# Nanobody substitutions against a carboxymuconolactone decarboxylase family protein

An arginine, able to offer both a positive charge and hydrogen bonds, sits in a helix at this site on the target, a carboxymuconolactone decarboxylase family protein from the Terrabacteria group. The binder is a 115-residue nanobody. All structures and binding effects described here are computed, not measured.

Target sequence: MPSPIIREKPNLNPVMRAGIALAERITGRRMVPARLLAWYPKVAISSGVMESLVAHKDRQISDRELRFVRLAASFATQCPFCIDMNGHEFESAGITAEEVTALRNGTAADLPHLTPRERTAIEYAVAASSTPLRFETDLLERVTDLFSEREVVILATTAAQVNYWARLIQALQIPPAGFTYGDLPLELSAMGADPFRVSP

Starting nanobody: EVQLVESGGGLVQAGESLRLSCAASGSESNIWTMGWYRQPPGKQREGVAAINYGDTIGYAESVKGRFAISKANAKNTVYLQMNSLRPEDTAVYYCKVVGVRKDYWGQGTQVTVSS

Structure prediction before any mutation:
Amino acid sequence: MPSPIIREKPNLNPVMRAGIALAERITGRRMVPARLLAWYPKVAISSGVMESLVAHKDRQISDRELRFVRLAASFATQCPFCIDMNGHEFESAGITAEEVTALRNGTAADLPHLTPRERTAIEYAVAASSTPLRFETDLLERVTDLFSEREVVILATTAAQVNYWARLIQALQIPPAGFTYGDLPLELSAMGADPFRVSP
Amino acid sequence: EVQLVESGGGLVQAGESLRLSCAASGSESNIWTMGWYRQPPGKQREGVAAINYGDTIGYAESVKGRFAISKANAKNTVYLQMNSLRPEDTAVYYCKVVGVRKDYWGQGTQVTVSS
């Protein structure tokens, strides 16, 4: 894994120090992105505000649907930090290891047990995370048929925010925070088929 | 692409030690997990030990307490220290690297433990 191309800011102003300390206490992980962005406090603040305000929970879009969007975008952008963070405790959102493997392999939309909303959300997140950006007409029709205007905004901004972090984090060479590292019992994981698991 | 080179295998007596190395080289820098599998004569390949990016380690039950996995991040190299070797540890040992999108396998190195 790479190491960041710049050092963490050594002398945080009191506001940044307090905010980072609180976030690290809540998450239990060092907030390396925030500590690097602290060299330019305006972007550290604006990025923190955007992350806080994007939908992490919703009454209409399920935790499983939102996690699918975040994971699909994370794998499509090939961002180890994003995969680690958005893959943390994926079972609590109702996602299986098989589904995570299929997202990694780019085959999740083909899984037979997905609902139309889940399948469409995954396809949309992948398309939104691809270069060049191309959205097939039938895909966009399914998005608007299956999701309300409010829900479409949530899908689009969730995918776009993962893309924002994926590009920023990789441009700075920030390594994963380690959220998934405790999930490597050999007897329970598919070593080599699942980036969160190691199996015999 | 990532290329894996295993080394350190050979013939030893039961109770002795060996250290295997696997060096990863190539264009992919996003290595998630490095580990070791082995294929005993006439048997299926089985997992031995793995270490992820964050230094979380897993071992097969049959090797716990005898084998120790470690890595040198600066060299993209993983090591397997095999102590108290038994004849049943005789196998071809394969290095495996899990990248973000793809798995990579080494060519294998023979370990033979005579009684």
């Amino acid at each position: 894994m790479p190491s960041p191309i710049i050092r963490e800011k050594p002398n945080l102003n009191p506001v940044m120090r307090a905010g980072i300390a609180l976030a690290e206490r809540i998450t239990g992980r060092r907030m390396v992105p925030a500590r690097l962005l602290a060299w330019y406090p305006k972007v550290a603040i604006s990025s923190g505000v955007m992350e806080s305000l994007v939908a992490h929970k919703d009454r209409q879009i399920s935790d499983r649907e939102l996690r699918f969007v975040r994971l699909a975008a994370s794998f499509a952008t090939q961002c180890p930090f994003c995969i680690d963070m958005n893959g943390h405790e994926f079972e609590s959102a109702g996602i299986t290891a098989e589904e995570v493997t299929a997202l990694r392999n780019g085959t999740a939309a083909d899984l037979p047990h997905l609902t139309p909303r889940e399948r469409t959300a995954i396809e949309y997140a992948v398309a939104a995370s691809s270069t060049p950006l191309r959205f097939e007409t039938d895909l966009l029709e399914r998005v608007t048929d299956l999701f309300s205007e409010r829900e479409v905004v949530i899908l689009a901004t969730t995918a776009a925010q993962v893309n924002y972090w994926a590009r920023l984090i990789q441009a700075l060479q920030i390594p994963p925070a380690g959220f998934t590292y405790g999930d490597l019992p050999l007897e329970l994981s598919a070593m080599g088929a699942d980036p969160f698991r190691v199996s015999p | 692409e990532v290329q894996l080179v295993e080394s350190g295998g050979g013939l030893v007596q039961a109770g002795e030690s060996l250290r295997l190395s696997c060096a990863a080289s190539g264009s992919e820098s996003n290595i998630w997990t490095m580990g070791w599998y082995r294929q005993p004569p006439g048997k299926q390949r089985e997992g031995v030990a793995a270490i992820n990016y964050g230094d979380t380690i897993g071992y097969a039950e049959s090797v716990k307490g005898r084998f120790a996995i470690s890595k040198a991040n600066a060299k993209n190299t993983v090591y397997l220290q095999m102590n108290s070797l038994r004849p049943e540890d005789t196998a071809v040992y394969y290095c495996k690297v899990v990248g973000v999108r793809k798995d990579y396998w080494g060519q294998g190195t023979q370990v033979t433990v005579s009684s």

Numbering is sequential along each chain and follows no antibody scheme. At the start, the nanobody's CDR3 meets that arginine, Arg104, through a salt bridge from Asp103 and hydrogen bonds involving Gly99, Val100 and Arg101. In CDR1, Asn30 and Trp32 rest on target Pro80, while Tyr53 and Thr56 of CDR2 lie against target Tyr181. Substitutions are always in the nanobody, and each variant is compared with the template, the best design so far.

1. Y53P+G54Y+Y59V. In CDR2, Tyr53 lies against target Met1, Pro175, Pro176 and Tyr181, Gly54 grazes Tyr181, and Tyr59 has no lasting contact. The variant underperforms in silico and is set aside. No reliable binding mode emerges. Losing the ring at 53 or crowding position 54 could be responsible, but the effects cannot be separated.

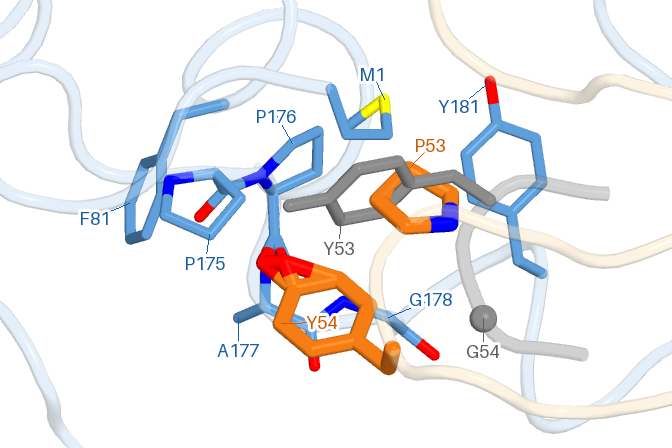
Y53P and G54Y near target Met1, Pro176 and Tyr181, with old side chains gray, new ones orange and target residues blue. Here and below, any dashes link polar atoms that lie close in one sampled model; the discussion ignores those that don't recur across predictions.

2. D103R. Asp103 in CDR3 forms the salt bridge with target Arg104. Reversing its charge is predicted to be harmful, so the aspartate stays. The model cannot place the variant with confidence, probably because an attracting pair has become a repelling one.

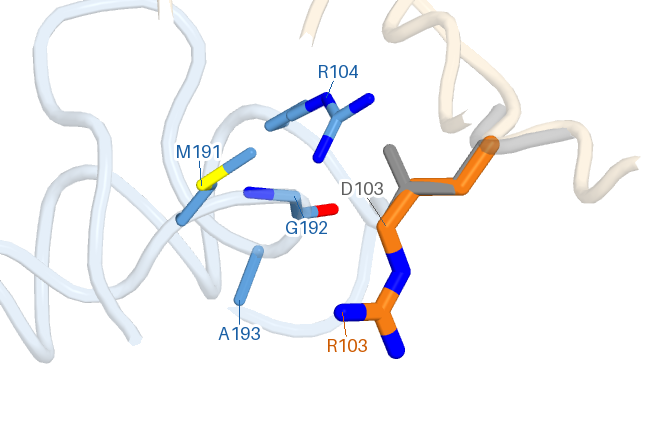
D103R beside target Arg104 and Met191, with the variant laid onto the template's pose.

3. G35D+Y53P+G58S. Gly35 in CDR1 and Gly58 in CDR2 make no steady contact, while Tyr53 covers the target's Met1, Pro175, Pro176 and Tyr181. The set is predicted to destabilize the complex and is dropped. The pose is again uncertain. Y53P, shared with variant 1, is a suspect, since proline offers far less surface and restricts the backbone, but it is never tested alone.

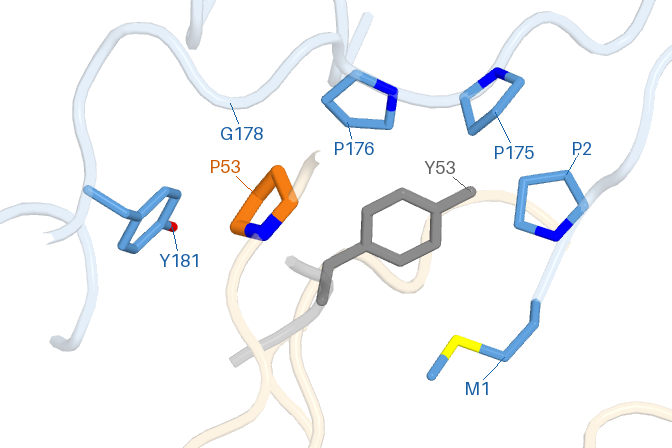
Y53P near target Met1, Pro175, Pro176 and Tyr181.

4. S29D+N52S+G58N. Ser29 in CDR1 and Gly58 have no regular partner, and Asn52 in CDR2 only brushes target Tyr181. These changes are predicted to be harmless but bring no gain, so the template stands. Ser52 skims target Met1 and Tyr181, while Asp29 and Asn58 remain unengaged. In a shifted pose, Tyr53 reaches target Pro80 and Lys71 reaches Met1, perhaps offsetting the lost hydrogen bond from Arg101 to the Arg104 backbone.

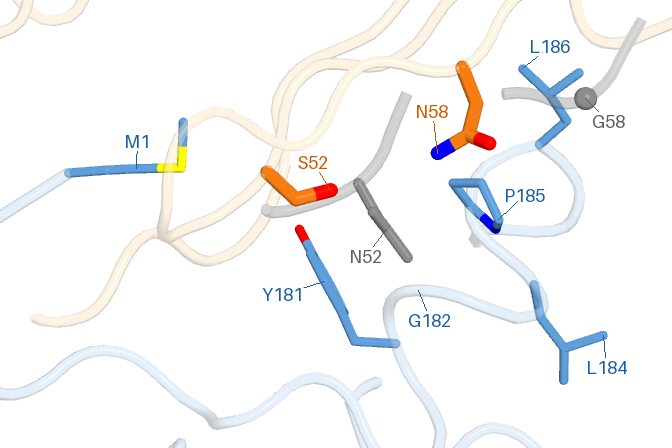
N52S and G58N near target Met1, Tyr181 and Leu184.

5. Y53W. Tyr53 sits among target Met1, Pro175, Pro176 and Tyr181. Tryptophan outperforms it in silico, and this variant becomes the template. Trp53 keeps Met1, Pro176 and Tyr181 and trades Pro175 for Gly178, while the pose adjusts to bring Trp32 onto target Pro176. The broader ring probably covers this largely nonpolar loop surface more fully.

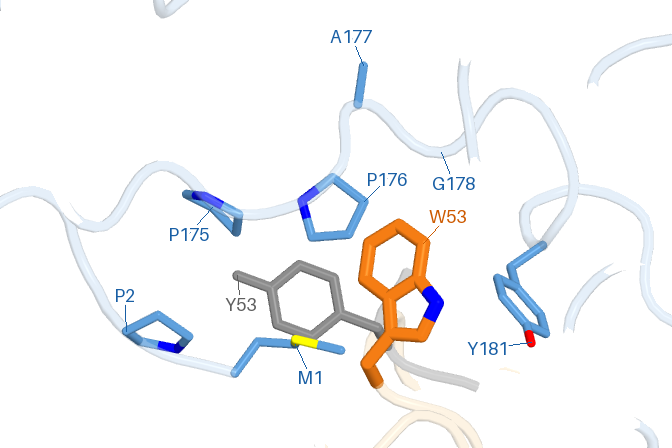
Y53W among target Met1, Pro176, Gly178 and Tyr181.

6. W32L. Trp32 in CDR1 now spans target Met1, Pro80, Ile83, Asp84, Pro176 and Tyr181. Leucine is predicted to destabilize the complex, and tryptophan is retained. Leu32 holds only Pro80. As the nanobody moves, Asn30 leaves Pro80 and Trp53 leaves Gly178 and Tyr181, although Thr56 gains Tyr181 and Asn76 hydrogen-bonds to the Met1 backbone. Leucine seems too small to bridge the target's helix and loop.

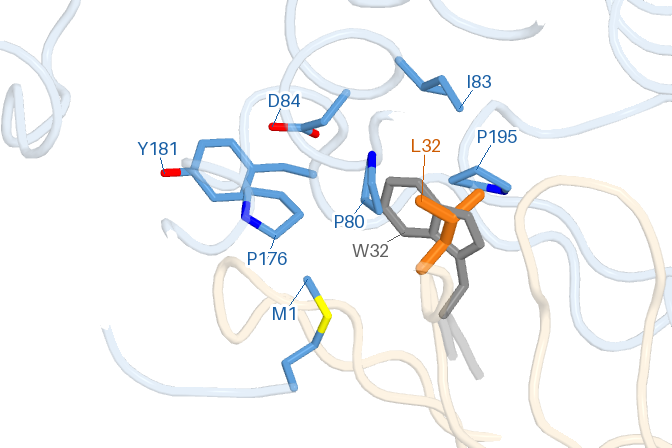
W32L near target Pro80, Ile83, Asp84 and Pro176.

7. T56Y+G58D+R101I. Thr56 lightly touches target Tyr181, Gly182 and Leu184, and Gly58 grazes Leu186. Arg101 rests on target Gln78 and hydrogen-bonds to the backbones of Phe75 and Arg104. The combination is predicted to be helpful and is carried forward. In the adjusted pose, Tyr56 lies on Tyr181, Asp58 meets target Leu188, and Ile101 keeps Gln78. Closer CDR2 packing may outweigh the lost hydrogen bonds, though no single substitution can be credited.

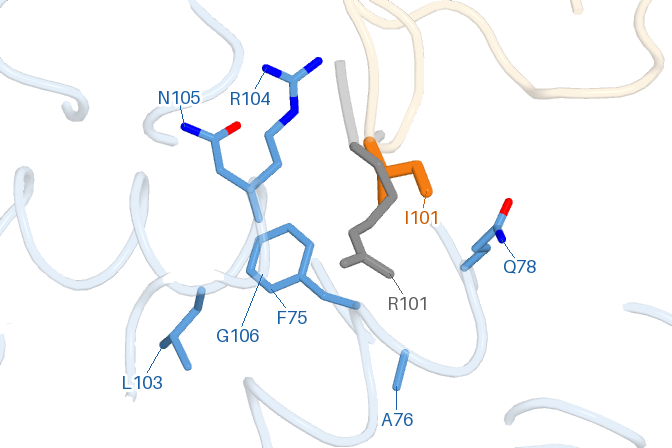
R101I beside target Phe75, Gln78 and Arg104.

8. I101E. Ile101 in CDR3 leans on target Gln78. Glutamate underperforms by a wide margin in silico and is discarded. No dependable pose is found. Isoleucine and the long stem of arginine can both supply hydrocarbon here, whereas a carboxylate may be costly to shield from water, even with target Arg104 nearby.

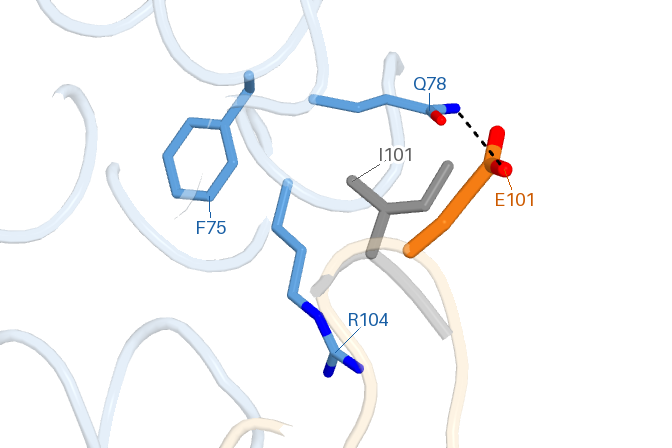
I101E near target Phe75, Gln78 and Arg104.

9. S29D+I31V+Y56D. Ser29 has no steady contact, Ile31 in CDR1 brushes target Met1, and Tyr56 lies against target Tyr181. The variant is predicted to be very harmful, leaving the template unchanged. Its placement is unresolved. Since S29D was tolerated in variant 4, exchanging the ring at 56 for a short acid is a likelier cause, although I31V may contribute.

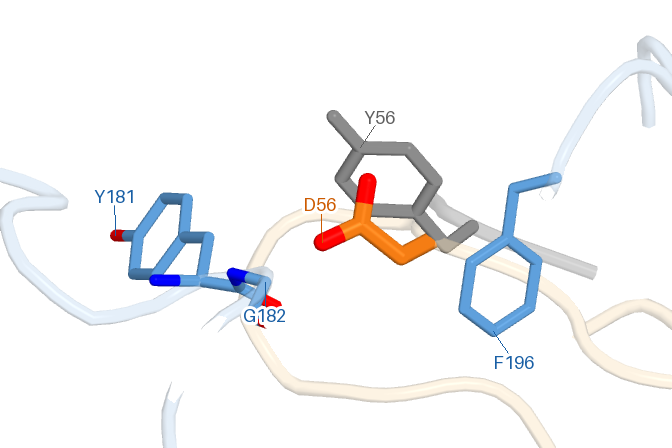
Y56D near target Tyr181, Gly182 and Phe196.

10. N30R+I31T+Y56D. Asn30 contacts target Met1 and Pro80, Ile31 skims Met1, and Tyr56 rests on Tyr181. Together the substitutions are predicted to destabilize the complex severely, and none is kept. The model settles on no trustworthy arrangement. Y56D recurs, which again suggests that Tyr181 prefers a ring as its neighbor, but both variants also alter CDR1.

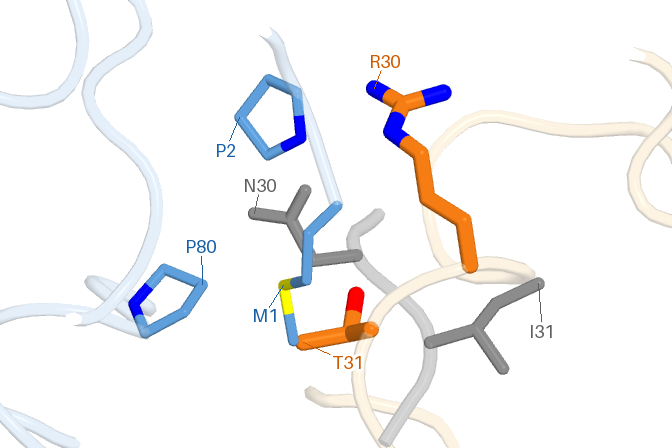
N30R and I31T near target Met1, Pro2 and Pro80, with the variant laid onto the template's pose.

11. N30M. Asn30 places a polar amide against target Met1 and Pro80. Methionine is predicted to stabilize the complex and enters the template. It keeps both partners and adds target Pro176. With the accompanying shift, Trp53 gains target Asp84 and Ile101 gains Arg104, while Trp32 releases Met1 and Leu186. A nonpolar side chain plausibly suits this cluster of methionine and prolines better than an amide.

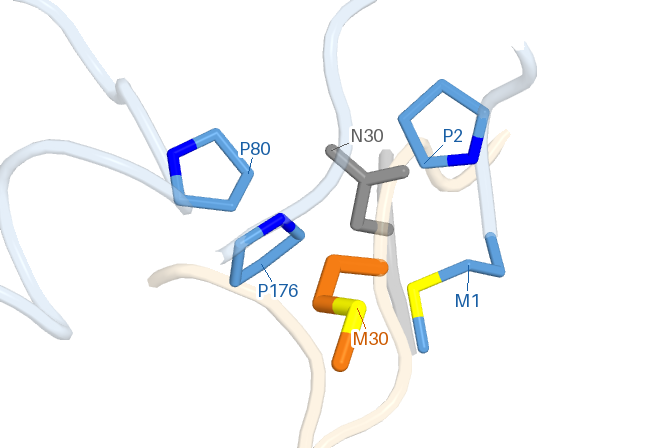
N30M among target Met1, Pro80 and Pro176.

12. S29D+D55A+G99L. Ser29 now grazes target Met1, Pro2 and Pro80, Asp55 in CDR2 has no lasting partner, and Gly99 makes a backbone hydrogen bond with target Arg104. This variant underperforms badly in silico and is not adopted. The pose shifts and Asp29 loses those light contacts, but Leu99 keeps the hydrogen bond and Ala55 stays unengaged. The contacts do not explain so large a drop.

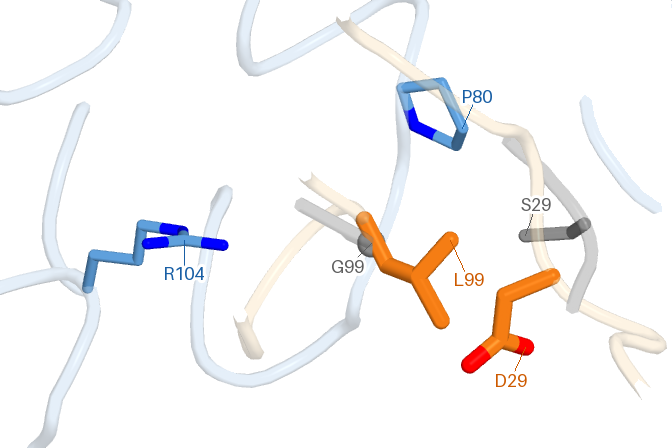
G99L and S29D with target Arg104 and Pro80.

13. W32F+I101P+D103L. Trp32 covers target Pro80, Ile83 and Pro176, Ile101 touches Gln78 and Arg104, and Asp103 pairs with Arg104. Replacing them is predicted to be very harmful, so all three stay. No credible pose results. A smaller ring, a constrained CDR3 backbone and a missing salt bridge could each contribute.

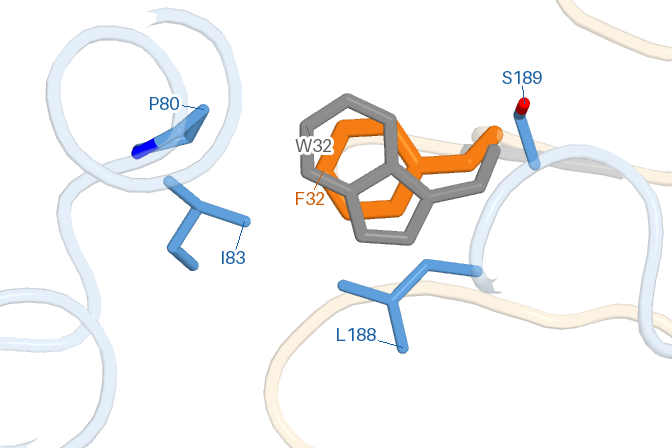
W32F near target Pro80, Ile83 and Leu188, with the variant laid onto the template's pose.

14. M30V+I57F+Y59I. Met30 nestles against target Met1, Pro80 and Pro176, while Ile57 and Tyr59 in CDR2 lack steady contacts. The variant outperforms the template in silico and replaces it. Val30 keeps the same partners, Phe57 brushes target Leu184, and Ile59 brushes Phe196. In the shifted pose, Ser29 forms a backbone-to-backbone hydrogen bond with Met1 and Val100 reaches Pro80, though Ile101 loses Arg104. The gain may come from this overall reseating and cannot be assigned to one substitution.

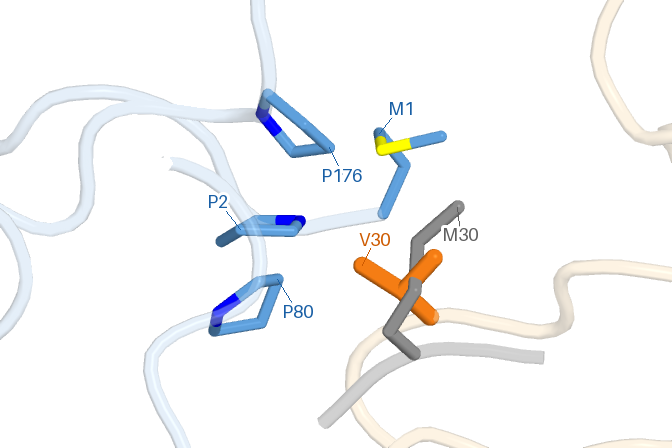
M30V among target Met1, Pro80 and Pro176.

15. I59P. Ile59 makes only glancing contact with target Phe196. Proline is predicted to destabilize the complex greatly and is rejected. The pose becomes uncertain. So light a contact hardly accounts for this, and proline more likely distorts the strand leaving CDR2.

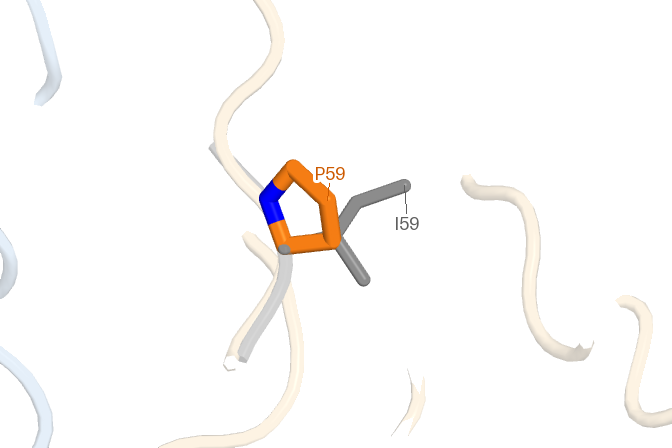
I59P with the variant laid onto the template's pose, where no target residue is close enough to be drawn.

The best design is variant 14, which differs from the start by N30V+Y53W+T56Y+I57F+G58D+Y59I+R101I. It far outperforms the starting nanobody in silico, and its interface is predicted with confidence.

Final nanobody: EVQLVESGGGLVQAGESLRLSCAASGSESVIWTMGWYRQPPGKQREGVAAINWGDYFDIAESVKGRFAISKANAKNTVYLQMNSLRPEDTAVYYCKVVGVIKDYWGQGTQVTVSS

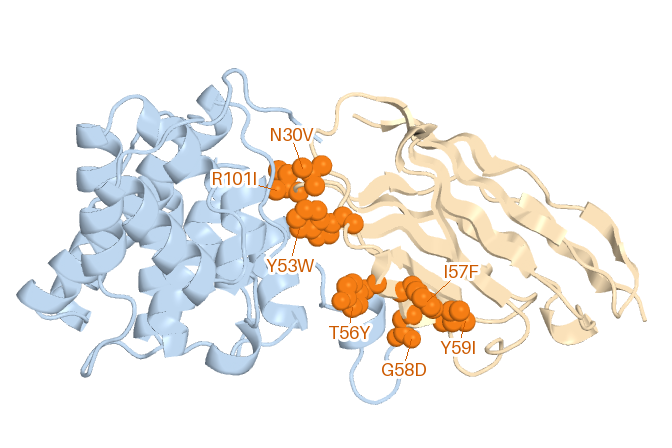
The whole final complex, with the target pale blue, the nanobody pale orange and side chains that differ from the start as orange spheres.

Around the target's Met1, Pro80, Ile83, Pro176 and Tyr181, the predictions favor broad rings and nonpolar side chains. That means tryptophan at nanobody position 32, methionine or valine at 30, and tryptophan at 53, which in the final model also hydrogen-bonds to target Thr180. Tyrosine at 56 fits against Tyr181, although that evidence comes only from combined substitutions. Nearby, the nanobody's Asn52 hydrogen-bonds to the backbones of target Tyr181 and Asp183.

At target Arg104, the predictions favor an acidic partner, Asp103, supported by backbone hydrogen bonds from nanobody residues 99, 100 and 102. Val100 and Ile101 supply hydrocarbon against target Gln78. The predictions argue against arginine at 103, glutamate at 101, leucine at 32 and proline at 59, each tested alone. Proline at 53 and aspartate at 56 also look best avoided, though with less certainty, because they appear only alongside other substitutions.